A minibinder against a Cellvibrionaceae hydrolase, step by step

The target is HAD-superfamily hydrolase subfamily IA, variant 3, from Cellvibrionaceae.

Target sequence: MLIIFDCDGVLVDSEKLAAQVFADALAERGLAITAQTCFSVFKGHTLANCFEILRTQFAFEVPPDFAQQLDIKTKHAFTHNLKPVAGVRELLADLVKRGVPFCVASNGGHDKIAHSLTVTGLIKYFPENRFSAEDVARGKPAPDLFVYAAEAMGVPVEFARVIEDSYTGLKAARAAGIKSFFYGASSKECDQLEAIQFDNMALLPGLL

Starting binder: SVSVEQLRRIARVLARAKRSPLDEFQGFPETPAMREKRRLWRQIMAMKRAKRVEDLTEDELREVYRLFRQLYG

This is the structural model for those sequences.
Amino acid sequence: MLIIFDCDGVLVDSEKLAAQVFADALAERGLAITAQTCFSVFKGHTLANCFEILRTQFAFEVPPDFAQQLDIKTKHAFTHNLKPVAGVRELLADLVKRGVPFCVASNGGHDKIAHSLTVTGLIKYFPENRFSAEDVARGKPAPDLFVYAAEAMGVPVEFARVIEDSYTGLKAARAAGIKSFFYGASSKECDQLEAIQFDNMALLPGLL
Amino acid sequence: SVSVEQLRRIARVLARAKRSPLDEFQGFPETPAMREKRRLWRQIMAMKRAKRVEDLTEDELREVYRLFRQLYG
């Protein structure tokens, strides 16, 4: 089988940190919403989709430089505070030892993926097996990214497995016809999307 | 059971692979598991080079699938 990891919230423990950075950047531009609201609304979306949500649901016109400034602020915060998800380093080492192929597929840009994996010490497991929504026409929740990753790795989708922490990612896996595992608390949406829930990375090998 | 149509679809995916699924492990010490999977991959690629996917018989498609199952579980 091929294991397709999401990056944020699966490999790197970035979710609260990214939500705070996003909330701060919006507040600087006159939109006061909390980090918790940012987390719940924007988790799992591409930046382009986040900007569409801001425009349609928050009446916020994204300034031309906002993406660049957000990237700078996020990079700074990740450099100082980003950690790998608990147990993920040990999991990746075990997969290498067993010769189980894996990759990362994220709605984040290539530079953000590489930076996150570098600052957390995981980049050595992903020298060239990194895939971004930048590579495809549509990011998650469209199936395009996961289908592209499986094809690039030479693996039919029925032999791929997606590890996700977002409902947007689970929807993408479902649309791709790829079996998925949800890292997080059990929910009705997880069951509806036919994902297998788990909350500890040490459990994942037994579930695969 | 896996249909001939499904077997040929799997063979087409393998024929279009741009890299070995084990290429990311080249920076790590080789384990017996990696060595066996590299051996299986070479067998699959040899069968692909011998014939076009469209020309594979059902028996050959089932052999590709058997090797693929050993490679990926």

All structures and binding effects described here are predicted by computer; none has been measured at the bench.

What does F68Y do by adding a hydroxyl in the binder's fourth helix? Predicted affinity stays about the same. Like Phe68, Tyr68 rests against the target's Pro156 and Phe159, and it adds a hydrogen bond to the backbone of target Gly154. That bond may only repay the cost of taking the hydroxyl out of water. The starting design is kept.

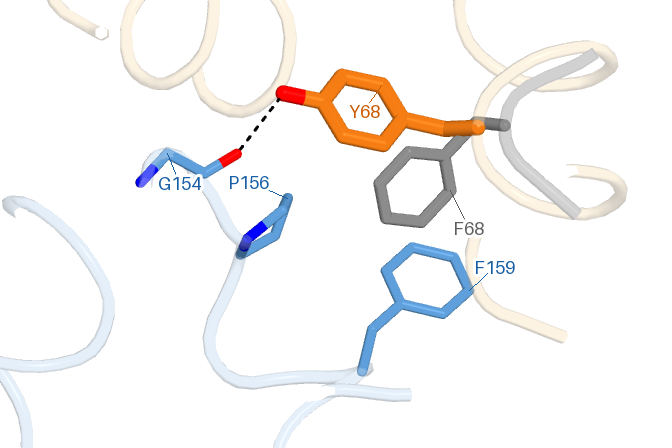
F68Y near target Gly154, Pro156 and Phe159, with the old side chain in gray, the new one in orange and target residues in blue. Here and below, any dashes link polar atoms that lie close in one sampled model; a bond that most other predictions lack is treated as absent in the text.

What happens when F25E trades a ring for an acid in the second helix? The modelled interaction gets far weaker. Binder Phe25 lies against the target's Val96 and the stretch from Gly99 to Phe102, whereas the glutamate variant cannot be placed reliably on the target. This largely nonpolar patch probably offers a carboxylate little in return for shedding water, and Phe25 stays.

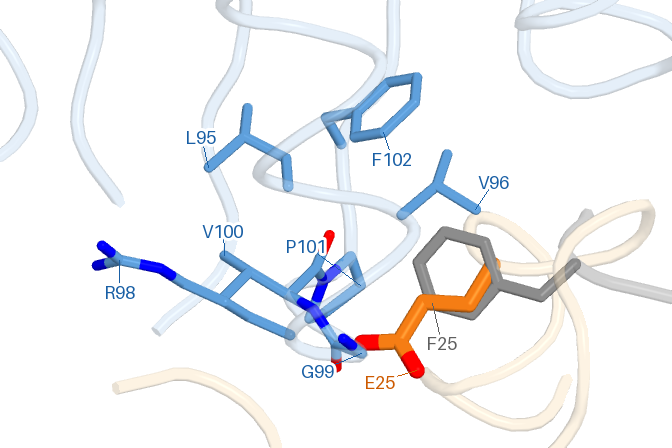
F25E, overlaid on the earlier design's pose, with target residues including Val96, Val100, Pro101 and Phe102.

How does T31D, in the loop before the third helix, fare? It underperforms in silico by a wide margin and is dropped. Binder Thr31 touches target Lys97 and hydrogen-bonds to its backbone; with Asp31, the binding arrangement becomes uncertain. An acid beside a lysine may sound attractive, but a charged aspartate side chain cannot donate a hydrogen bond as threonine can, which may explain the loss.

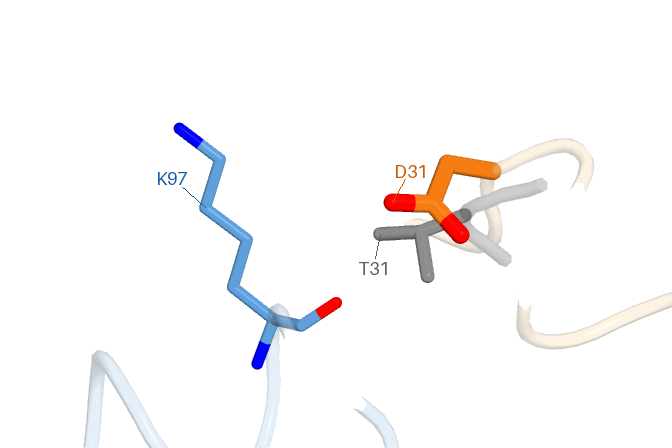
T31D beside target Lys97.

Suppose G73F puts a ring at the binder's C-terminus: what follows? Predicted affinity is lower. Gly73 only grazes target Met1, while Phe73 settles against both Met1 and Phe159. Elsewhere, however, binder Glu24 parts from target Asn129 and binder Phe25 from target Phe102, although binder Val13 reaches target Gly154. The losses seem to outweigh the new packing, so glycine remains.

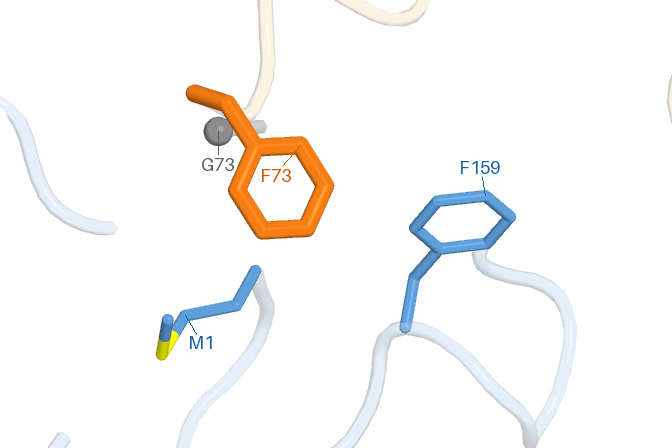
G73F with target Met1 and Phe159.

What about a short acid in the fourth helix, F68D? This variant is a much poorer predicted binder and is set aside. Where Phe68 meets the target's Pro156 and Phe159, Asp68 yields no trustworthy model of the complex. A charge is probably ill suited to facing those nonpolar rings.

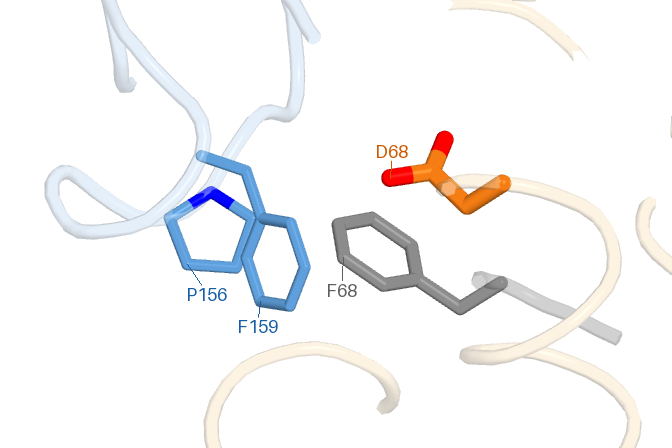
F68D, overlaid on the earlier design's pose, near target Pro156 and Phe159.

And if F68A trims the same side chain to a methyl group? The modelled interaction gets far stronger, making this the best design so far. Ala68 gives up target Pro156 but keeps Phe159. Meanwhile the binder's first helix engages more fully: Leu14 meets target Pro156, Ile10 leans on target Glu158, and Gln6 hydrogen-bonds to that glutamate. A bulky ring, whether phenylalanine or tyrosine, may hold this helix away, while alanine makes room without aspartate's charge.

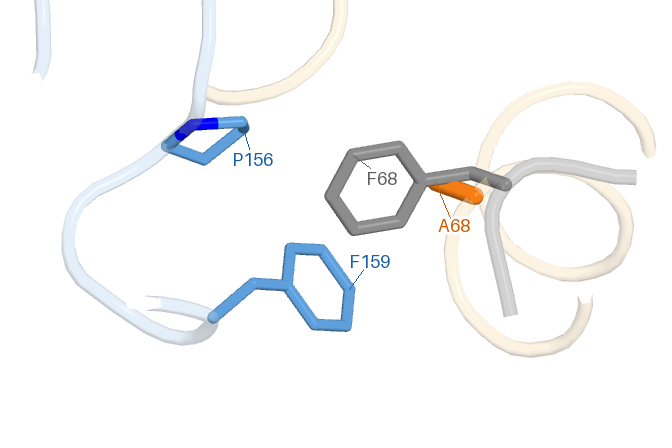
F68A with target Pro156 and Phe159.

With Ala68 in place, what does similar trimming do in the first helix? L14A is expected to reduce affinity sharply. Leu14 sits against target Pro156, but Ala14 merely brushes target Gly154. Binder Gln6 and Lys37 also lose their hydrogen bonds to target Glu158 and Arg98, respectively, despite new contacts elsewhere with Gly154. Here the bulk seems to fill useful space, and leucine is retained.

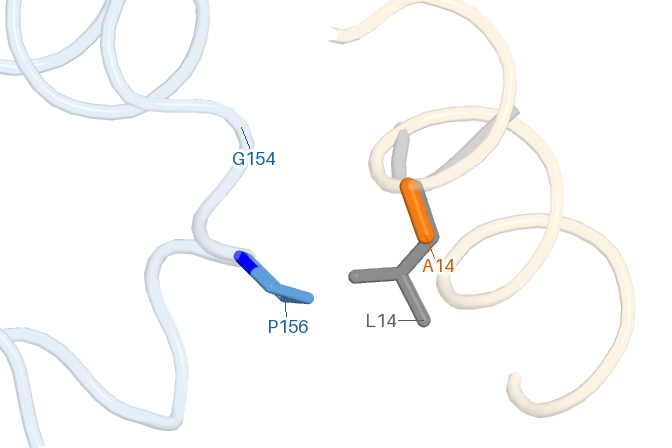
L14A near target Gly154 and Pro156.

Where does an intermediate size, L14V, land? It underperforms the best design so far in silico, though less severely than alanine. Val14 still reaches target Pro156, and binder Tyr72 shifts from target Met1 toward Gly154 and Pro156. Binder Pro21 loses target Val155, and binder Lys37 again loses its bond to Arg98. Leucine stays, its length apparently helping to seat the whole binder.

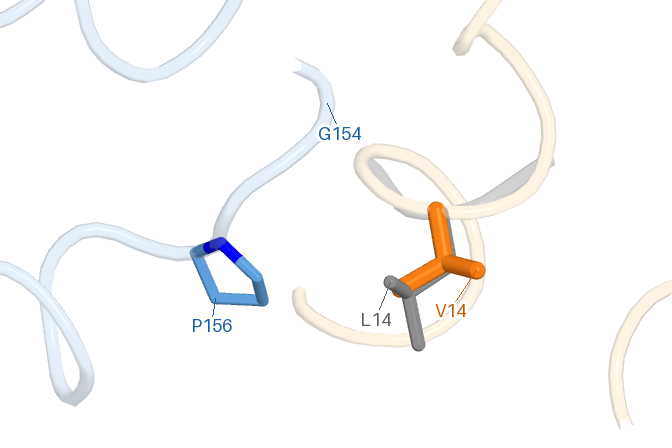
L14V near target Gly154 and Pro156.

What comes of pairing A15F in the first helix with D59G in the fourth? Predicted affinity is higher, and both mutations are carried forward. Neither position makes lasting contact with the target before or after, though binder Ala17 now meets target Gly154. The effect may be indirect, and this step cannot tell us which mutation is responsible.

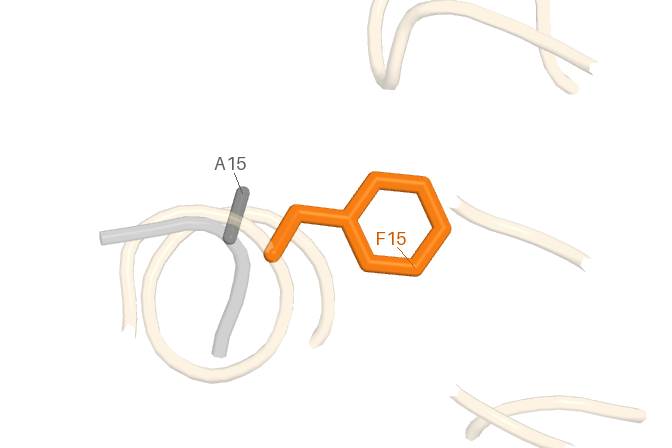
A15F, with no target residue close enough to be drawn.

How about W41E in the third helix together with A68I? The pair performs about the same in silico and is not adopted. Binder position 41 has no stable target contact either way, and Ile68 touches target Phe159 as alanine does. Small packing gains elsewhere come with losses, including binder Glu24's hydrogen bonds to target Phe102 and Asn129. Position 68 seems to tolerate a larger aliphatic group, at least in this combination.

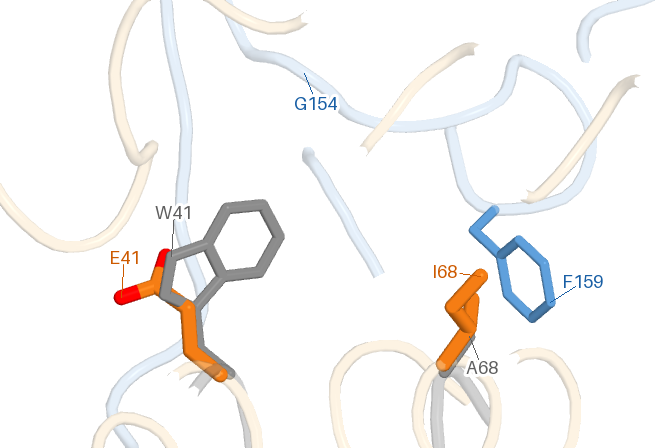
A68I and W41E, shown with target Gly154 and Phe159.

What does swapping an amide for an acid, Q6E, do in the first helix? The modelled interaction is essentially as strong as before, so Gln6 stays. In the best design so far it only skims target Glu158, and Glu6 makes no persistent contact. Binder Glu24 also loses its bond to target Asn129. At the interface's edge, the new charge can presumably turn toward water.

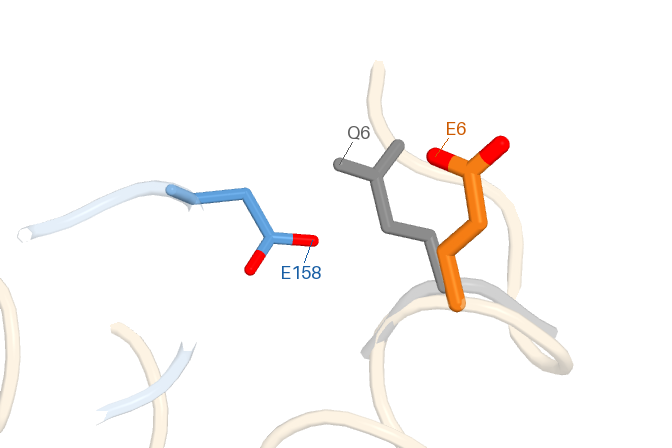
Q6E beside target Glu158.

What is the effect of Y72E, at the end of the fourth helix? Predicted affinity is much lower, and tyrosine is kept. Tyr72 nestles among the target's Met1, Pro101, Val155 and Phe159, and its backbone hydrogen-bonds to that of Met1. Glu72 loses this bond along with Pro101 and Val155. It gains a salt bridge to target Arg161, as binder Arg19 does to target Glu128, but these apparently cannot replace a well-enclosed ring.

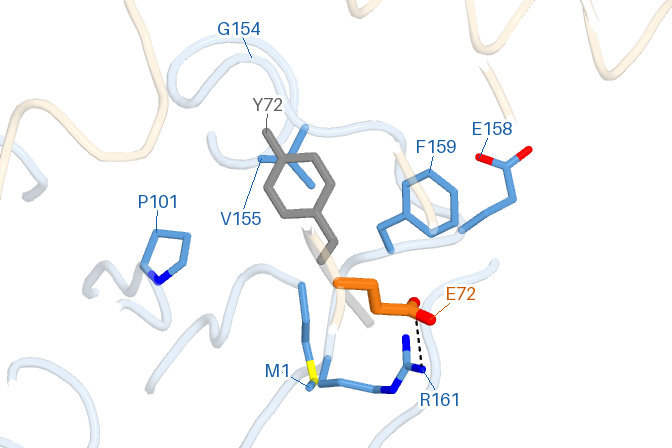
Y72E among target residues including Met1, Pro101, Val155, Phe159 and Arg161.

How does the loop after the second helix respond to F28V? The result is a poorer predicted binder. Phe28 spans target Val96 and Tyr125, while Val28 reaches only Val96. Nearby, binder Thr31 and Ala33 lose their packing against target Lys97 and Arg98, although binder Met34 gains target Gly99. The ring's reach probably steadies this whole segment, and Phe28 remains.

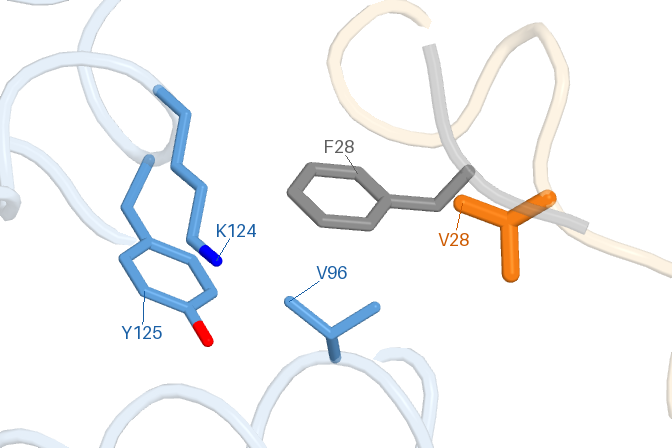
F28V with target Val96, Lys124 and Tyr125.

What if E24I replaces an acid in the second helix with a branched hydrocarbon? This mutation is expected to enhance affinity and is carried forward. Glu24 hydrogen-bonds to target Asn129 and the backbone of Phe102; Ile24 forgoes those bonds and lies against both residues and Pro101. Binder Pro21 and Leu22 gain contact with target Met153 and Pro101, respectively, and binder Arg19 forms a salt bridge with target Glu128. A close nonpolar fit seems worth more here than bonds that compete with water.

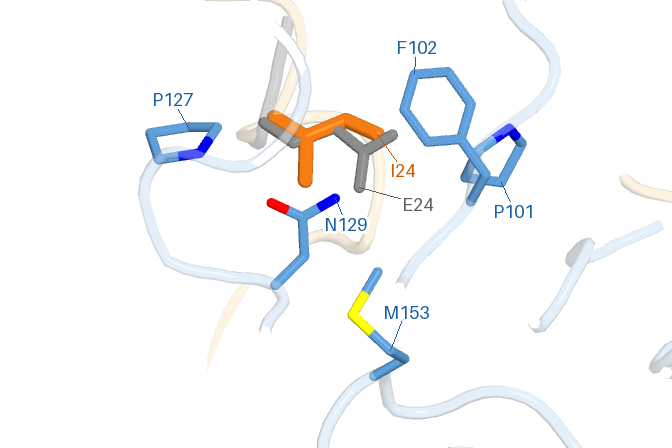
E24I with target Pro101, Phe102, Pro127, Asn129 and Met153.

What does a more flexible side chain, I10M, do in the first helix? Predicted affinity hardly moves, and isoleucine stays. Met10 covers target Pro156 and Glu158 just as Ile10 does. Binder Val13 picks up target Gly154 while binder Gln6 loses its bond to Glu158, suggesting an even trade.

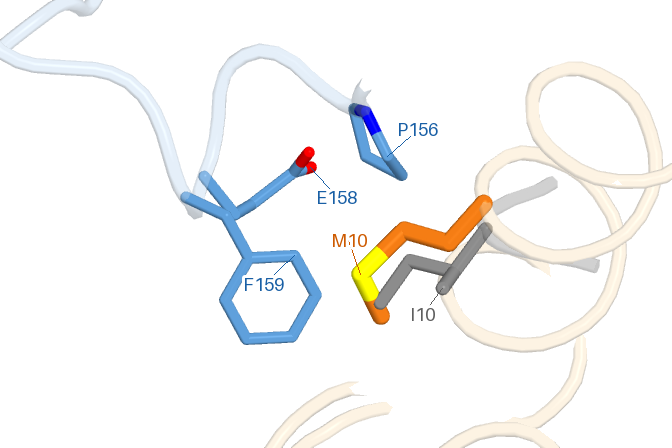
I10M near target Pro156, Glu158 and Phe159.

The best design overall carries A15F, E24I, D59G and F68A. It is a far better predicted binder than the start, and its interface is modelled with confidence.

Final binder: SVSVEQLRRIARVLFRAKRSPLDIFQGFPETPAMREKRRLWRQIMAMKRAKRVEDLTEGELREVYRLARQLYG

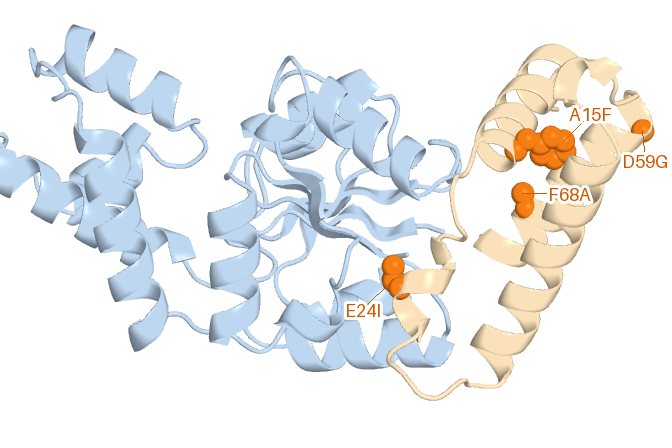
The whole final complex, with the target in pale blue, the binder in pale orange and side chains that differ from the start as orange spheres.

So what does this target want from a binder? The predictions favor nonpolar side chains sized to their surroundings. Aromatic rings carry much of the interface: binder Phe25 on the target's Val96 and Gly99 to Pro101, binder Phe28 reaching target Tyr125, and binder Tyr72 among target Met1, Pro101, Val155 and Phe159. Around target Pro156 and Phe159, they favor leucine at binder position 14, isoleucine or methionine at 10, and alanine or perhaps isoleucine at 68. Isoleucine is preferred to glutamate at 24, while Thr31 supplies a hydrogen bond to the target's backbone. Binder Phe15 and Gly59 are supported only as a pair.

The predictions disfavor acids at binder positions 25, 31, 68 and 72, shorter side chains at 14 and 28, and aromatic bulk at 68 and 73. They favor judging each side chain by how the whole binder settles around it, since an added hydrogen bond or salt bridge alone need not raise predicted affinity.